Mutations in a minibinder against a bacterial DUF3368 domain-containing protein

The target is a bacterial DUF3368 domain-containing protein, with the sequence: MLLLVSDANILIDMDEGGLLASMFSLDCQFIVPDILFTEELEELHAHVLDLGLEQKSLSSESMIATVRMAQIYKRTSRNDLFALSLAKQEHCPLLTDDKHLKEAAEKEDIIVHGTIWLVEELVRTGKISAHIAKSAYEKMEQSGRRLPWKTAIDRLKRL

The starting minibinder has the sequence: NDEEANAEFLRVARDHTEELFADYAEAKEEGSEAADEALESIIENTAMMIRLFRQMLAQQRERQQ

Backbone model:
Amino acid sequence: MLLLVSDANILIDMDEGGLLASMFSLDCQFIVPDILFTEELEELHAHVLDLGLEQKSLSSESMIATVRMAQIYKRTSRNDLFALSLAKQEHCPLLTDDKHLKEAAEKEDIIVHGTIWLVEELVRTGKISAHIAKSAYEKMEQSGRRLPWKTAIDRLKRL
Amino acid sequence: NDEEANAEFLRVARDHTEELFADYAEAKEEGSEAADEALESIIENTAMMIRLFRQMLAQQRERQQ
Repeated sequence: MLLLVSDANILIDMDEGGLLASMFSLDCQFIVPDILFTEELEELHAHVLDLGLEQKSLSSESMIATVRMAQIYKRTSRNDLFALSLAKQEHCPLLTDDKHLKEAAEKEDIIVHGTIWLVEELVRTGKISAHIAKSAYEKMEQSGRRLPWKTAIDRLKRL
Repeated sequence: NDEEANAEFLRVARDHTEELFADYAEAKEEGSEAADEALESIIENTAMMIRLFRQMLAQQRERQQ
């Protein structure tokens, strides 16, 4: 299963939670637009590529789609539109916690998942325990990340 | 084909840029805040186009190998 990483924030969250290596143990392939990688992930370049993050290029048709979506989704950043275009090209879900990108992706019939979903996949597939997941959420909160932590912890009880 | 897709990309990019210039001209008659917002859109579009042109150039170089 392909999963598109829209920006560095998902990777930063997983790293702050101590789950970055565990993330790449999932039976899925994580991709990022090559056009974004140099500017957004440069400091993590060697590390995340070594873990298995792959770069993919936008086709000419996806470049056209990017410009057309910029005309439609005027509140979505250009970097977010590159990510959405690659997700459309590869017919895969998009990983983001950004509200504007989520709204644009839903209008383009692209499934969106966030950091909490990703941690839940690690628990659901047995890669980490619920205890480790709760600890990871606490670390992410301490680093200043703002997600619905109460909801995330409550959802762990139902896995 | 790639040449047709690249030509279409250039046409779409040109048309979108012209639309933003027209929006800026109209926004100047509405006030300085509207004009600033329209100029921000032109700036964002320009940054996007630079990155897309670099990718188009890289693709052309790859095909020549």

All structures and binding changes described here are computational predictions, not laboratory measurements.

The first mutant is p.Leu52Ile/p.Gln55Phe, and its predicted binding is far weaker than that of the starting design, which serves as the reference until a mutant improves on it. In the binder's second helix, Leu52 rests against target Met63 and Phe82, while Gln55 hydrogen-bonds to the backbone of target Leu58. The mutant cannot be placed reliably on the target. Isoleucine branches closer to the backbone and phenylalanine cannot make that hydrogen bond, so either could be responsible.

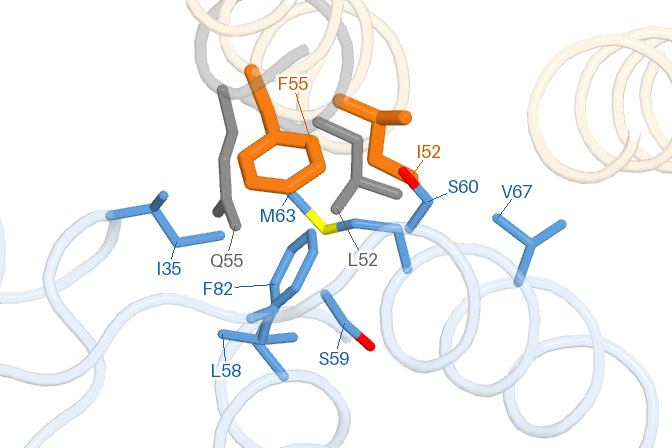
Close-up of p.Leu52Ile/p.Gln55Phe near target Leu58, Met63 and Phe82, with old side chains gray, new ones orange and target residues blue. These views use one predicted model apiece and draw its polar contacts as dashes; the text counts only contacts that most of the models share.

Introduced into the reference, p.Phe9Val/p.Met48Trp produces a large loss in predicted binding. Binder Phe9, in the first helix, covers target Met63, Ile64 and Val67, and binder Met48, in the second, lies among target Thr66, Val67, Ala70, Arg78 and Phe82. No dependable arrangement emerges for the mutant. Valine may underfill one site and tryptophan may crowd the other.

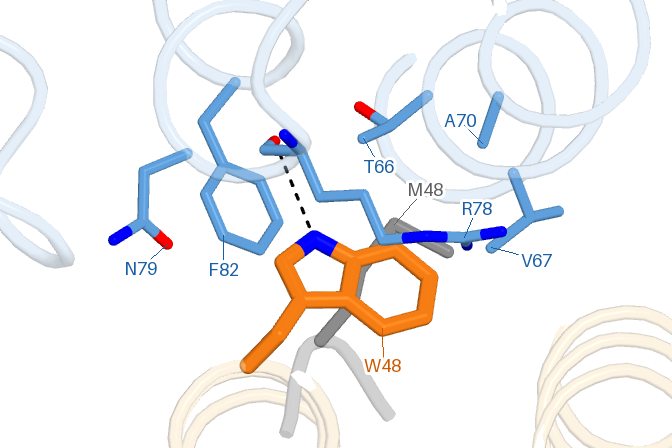
The p.Met48Trp site with target Val67, Ala70, Arg78 and Phe82.

As a result of p.Ala5His, predicted affinity increases. Ala5, early in the binder's first helix, only grazes target Ser60, Glu61 and Ile64, whereas histidine settles against Ser60 and Ile64. The larger side chain probably fills space at the interface edge. Elsewhere, binder His16 reaches target Ala70 and binder Asn45 gains a hydrogen bond to target Arg78, while binder Asn6 loses its bond to target Ser60. This mutant becomes the reference.

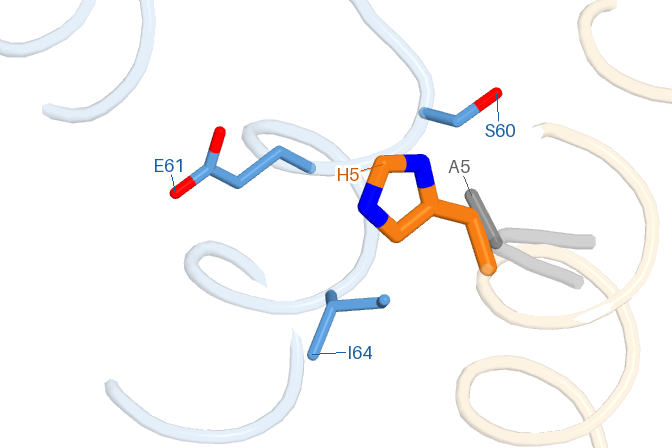
The p.Ala5His site with target Ser60, Glu61 and Ile64.

The pair p.Phe9Asn/p.Asp15Ser is estimated to diminish binding sharply, and the mutant's position on the target is uncertain. Binder Asp15 only brushes target Gln71 in the reference. The likelier cause, though not isolated, is therefore the replacement of Phe9 by a small polar amide opposite the target's hydrophobic Met63, Ile64 and Val67.

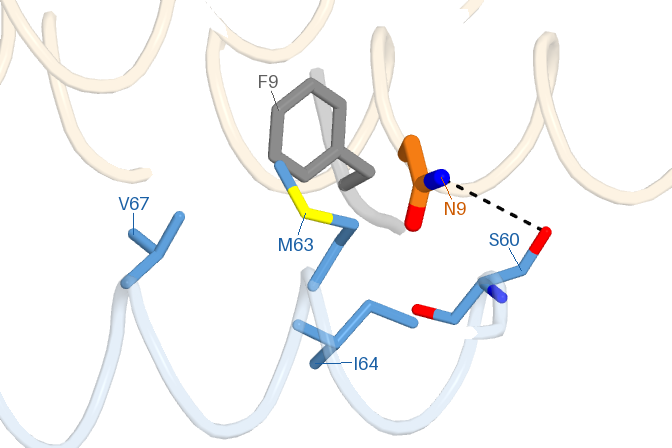
The p.Phe9Asn site with target Met63, Ile64 and Val67.

In the prediction, p.Phe9Val/p.His16Ile renders the binder much less sticky toward the target. Binder His16 lies against target Val67, Ala70 and Gln71 in the reference, but the mutant yields no trustworthy contacts to compare. Removal of the Phe9 ring is again a suspect, which leaves the effect of isoleucine at position 16 unknown.

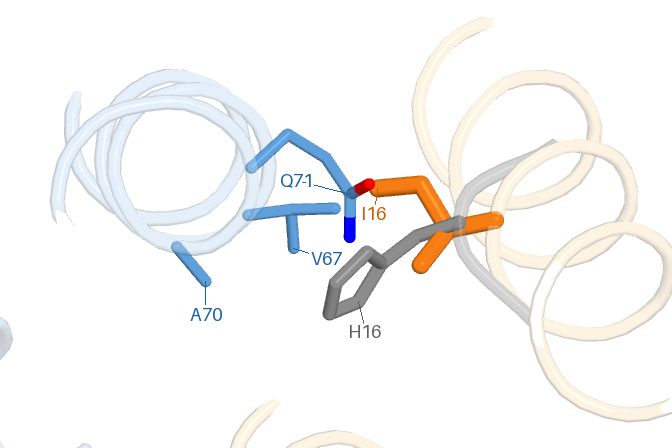
The p.His16Ile site with target Val67, Ala70 and Gln71.

The modelled interface after p.Glu19Met is plausibly as stable as before. Glu19, in the binder's first helix, forms a salt bridge with target Lys74, and methionine instead leans on target Gln71. The new packing may offset the lost charge pair, or both may matter little. The reference keeps Glu19.

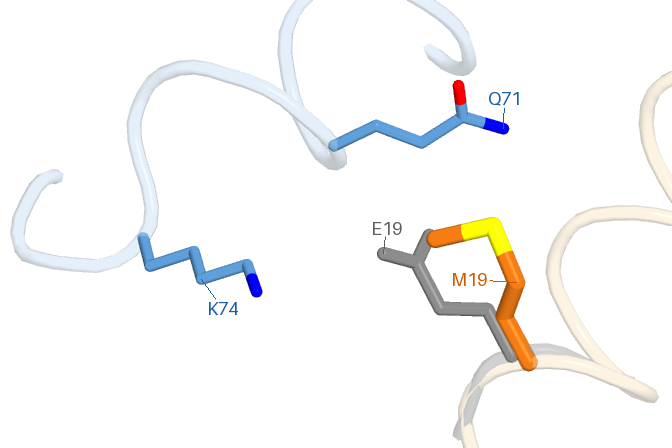
The p.Glu19Met site with target Gln71 and Lys74.

For p.Arg14Gly, predicted binding is on par with that of the reference. Neither residue makes a lasting target contact from this first-helix position, which probably explains the tolerance, even though glycine generally destabilizes helices. The mutation is not carried forward.

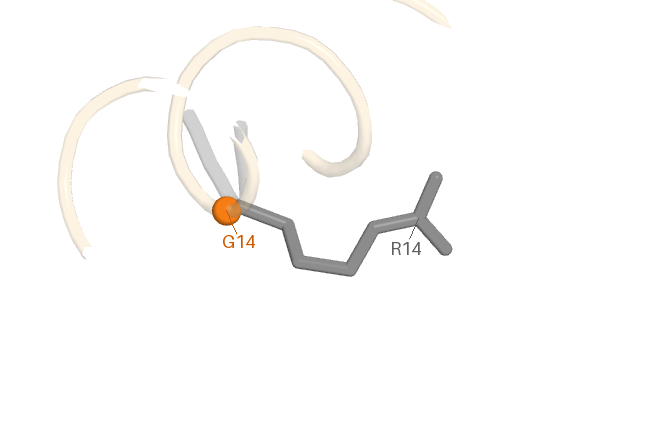
The p.Arg14Gly site, with no target residue near enough to be drawn.

Placed in the reference, p.Glu8Thr produces no net change in computed binding. Binder Glu8 touches target Ile64 and forms a salt bridge with target Arg68. Threonine keeps the Ile64 contact but gives up the bridge, and binder His5 gains contact with target Glu61. The salt bridge thus appears dispensable, although the reference retains Glu8.

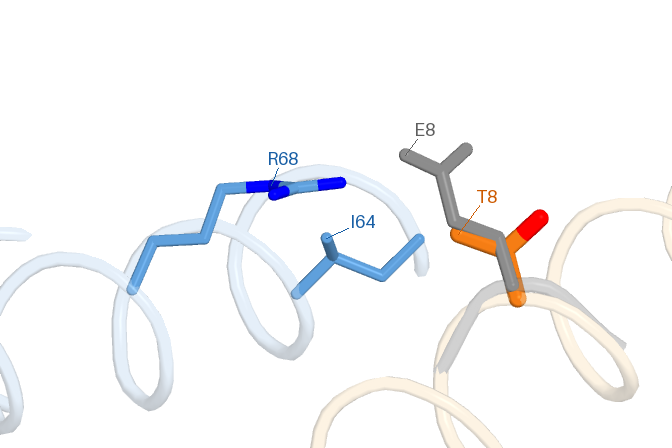
The p.Glu8Thr site with target Ile64 and Arg68.

With p.Asn45Trp/p.Met56Asn, predicted affinity decreases steeply. In the binder's second helix, Asn45 hydrogen-bonds to target Arg78 and Met56 lies against target Met63. The mutant has no well-defined bound position. A bulky ring in place of the polar partner of Arg78 could be costly, as could an amide in place of hydrophobic packing.

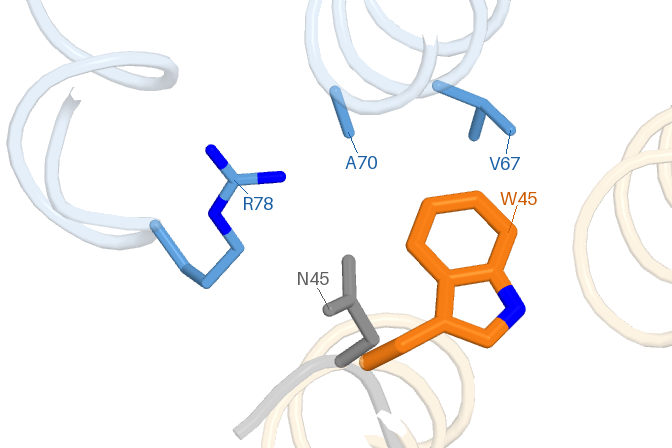
The p.Asn45Trp mutation laid onto the reference pose, with target Val67, Ala70 and Arg78.

The mutation p.His5Asn is estimated to leave binding essentially unchanged. Asparagine keeps the contact with target Ser60 and trades packing against target Ile64 for a hydrogen bond to target Glu61. This edge position seems to accept either way of reaching the target. His5 stays in the reference.

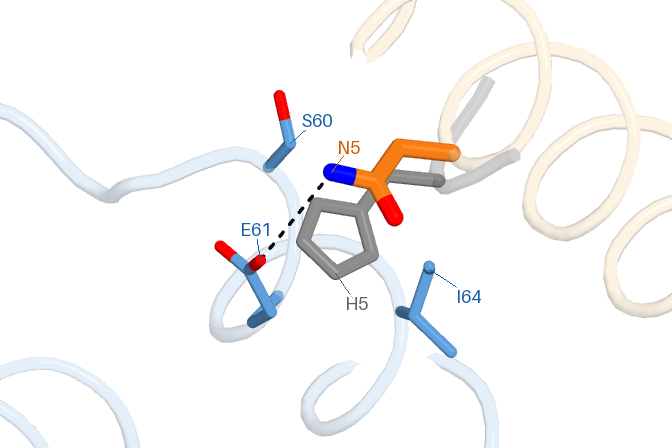
The p.His5Asn site with target Ser60, Glu61 and Ile64.

As modelled, p.Glu8Tyr makes the binder adhere far less well. Tyrosine still touches target Ile64 and replaces the salt bridge to target Arg68 with a hydrogen bond. However, binder Val12 loses contact with target Arg68, and binder Leu52 with target Thr66. Since uncharged threonine is tolerated here, the loss more likely reflects a large ring disturbing the packing than the missing charge.

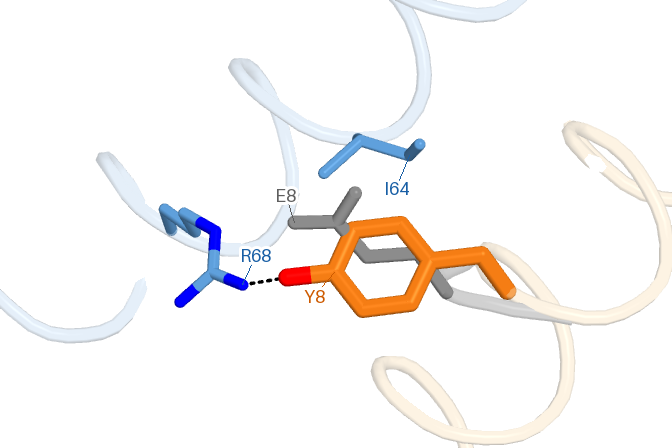
The p.Glu8Tyr site with target Ile64 and Arg68.

After p.Val12Leu/p.Gln59Lys, the predicted interface is less stable. Binder Val12 contacts target Val67 and Arg68, but leucine keeps only Arg68. Binder Lys59 preserves glutamine's hydrogen bond to the backbone of target Leu58 and adds contact with target Ser59. Binder His16 and Met48 both lose target Val67, and binder Asn45 loses its bond to target Arg78. Leucine may push the helices away from Val67, although the two mutations are not tested separately.

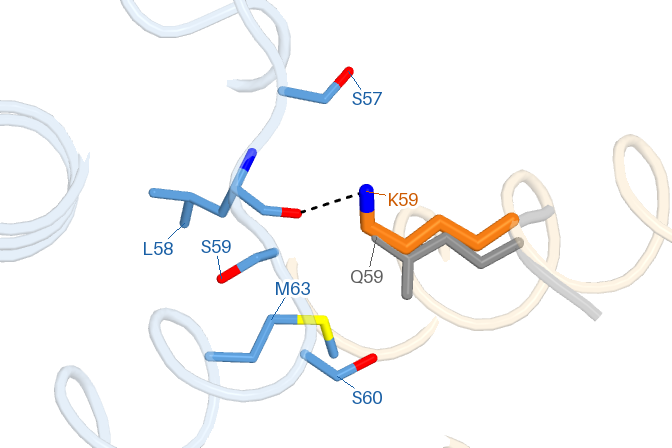
The p.Gln59Lys site with target Leu58, Ser59 and Ser60.

The mutant p.Asp15Pro/p.Leu52Phe has much weaker predicted binding than the reference, and no reliable complex is obtained. Binder Asp15 scarcely reaches target Gln71, but proline there could distort the first helix. Phenylalanine could also be too large for the space that binder Leu52 occupies among target Met63, Thr66 and Phe82.

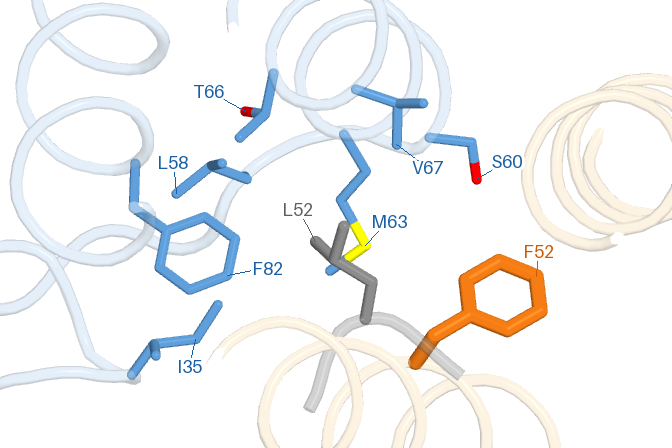
The p.Leu52Phe site with target Met63, Thr66 and Phe82.

Introducing p.His16Leu/p.Ile50Thr produces a large gain in predicted binding. Binder Leu16 retains histidine's contacts with target Val67 and Gln71, though not Ala70. Binder Val12 now also reaches target Ile64, and binder Glu19 gains a hydrogen bond to target Gln71. Position 50, in the second helix, has no persistent target contact before or after. Leucine plausibly suits the nonpolar surface at Val67 better than histidine, but an indirect contribution from Thr50 cannot be excluded. Both mutations enter the reference.

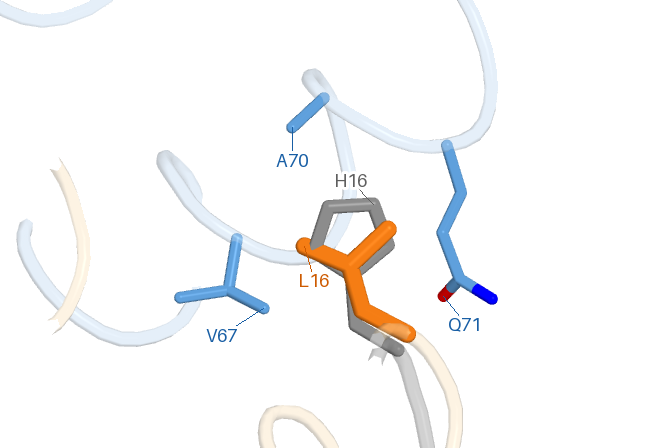
The p.His16Leu site with target Val67, Ala70 and Gln71.

As a result of p.Gln55Tyr/p.Met56Val, computed affinity decreases. In the current reference, binder Gln55 hydrogen-bonds to target Asp34 and touches target Ile35 and Met63. Tyrosine keeps these interactions, adds packing against target Asp34, Ser57 and Leu58, and bonds to the Leu58 backbone. Binder Val56, like methionine, meets target Met63, while binder Arg51 loses its packing against target Ile35. The contacts do not readily explain the decline, and a wider footprint evidently need not improve the prediction.

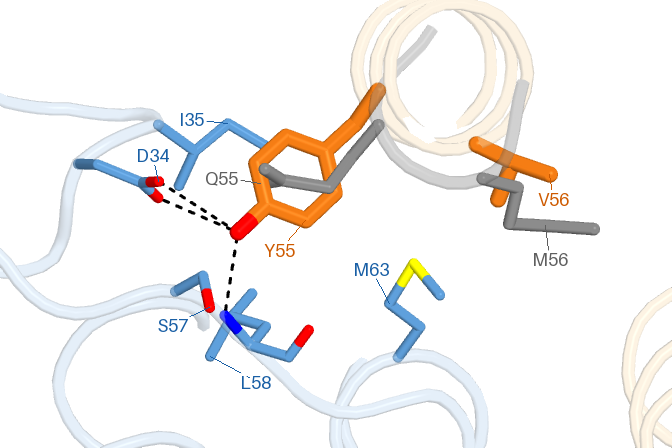
The p.Gln55Tyr/p.Met56Val sites with target Asp34, Ile35, Ser57, Leu58 and Met63.

The pair p.His5Tyr/p.Phe9Trp is estimated to diminish binding greatly. Binder Tyr5 meets target Ser60 and Ile64 as histidine does. Binder Trp9 keeps target Ile64 and Val67 but loses Met63. This suggests that the larger ring fits the patch poorly, although tyrosine may share responsibility.

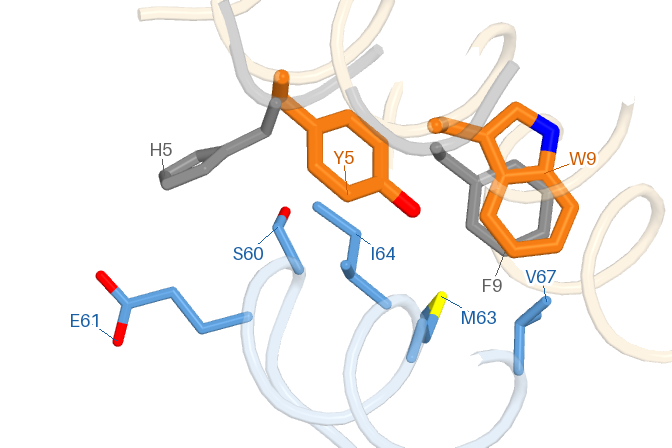
The p.His5Tyr/p.Phe9Trp sites with target Ser60, Met63, Ile64 and Val67.

Repeated in the current reference, p.Glu19Met is predicted to leave the binder about as sticky as before. Glutamate's hydrogen bond to target Gln71 and salt bridge with target Lys74 give way to packing against both residues. Binder His5 gains a hydrogen bond to target Glu61, and binder Leu16 reaches target Ala70. The exchange again appears even, and the mutation is not retained.

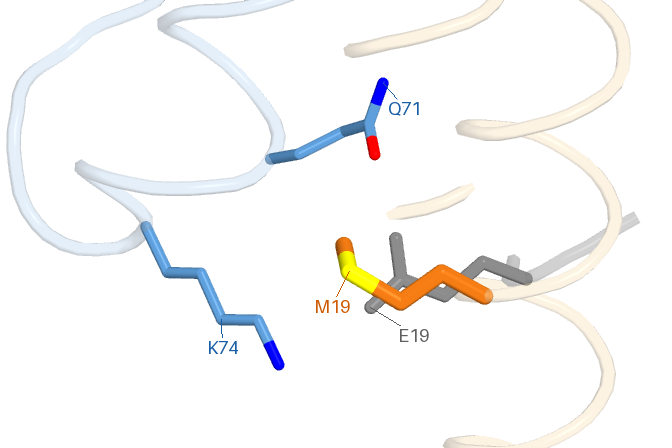
The p.Glu19Met site with target Gln71 and Lys74.

The best design carries p.Ala5His/p.His16Leu/p.Ile50Thr, has a confidently modelled interface and is predicted to bind far better than the starting design. Its sequence is: NDEEHNAEFLRVARDLTEELFADYAEAKEEGSEAADEALESIIENTAMMTRLFRQMLAQQRERQQ

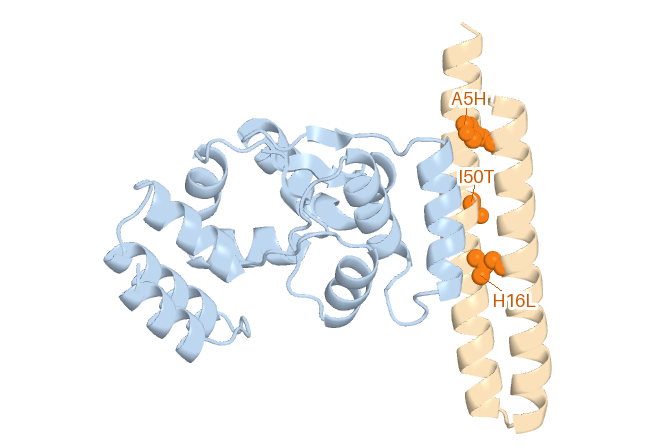
The final complex, with the target pale blue, the binder pale orange and the side chains that differ from the start as orange spheres.

Overall, the predictions favor closely fitted hydrophobic side chains over target Met63, Ile64, Val67 and Phe82. The binder supplies Phe9, Val12 and Leu16 from its first helix, and Met48, Leu52 and Met56 from its second. The largest gain comes with leucine at position 16, introduced together with Thr50. Every mutant that alters one of the other five hydrophobic positions fares worse, although each carries two mutations, so these individual preferences are inferred.

Around this core, the favored design uses polar side chains for hydrogen bonds: binder Asn45 to target Arg78, binder Arg51 to target Asn79 and the Ile35 backbone, binder Gln55 to target Asp34, and binder Gln59 to the target Leu58 backbone. The edge of the binder's first helix is more permissive, accepting histidine or asparagine at position 5, glutamate or threonine at 8, and glutamate or methionine at 19. The predictions argue against tyrosine at binder position 8 and, less directly, against replacing Phe9, placing aromatic rings at 45, 48, 52 or 55, or putting proline within the first helix.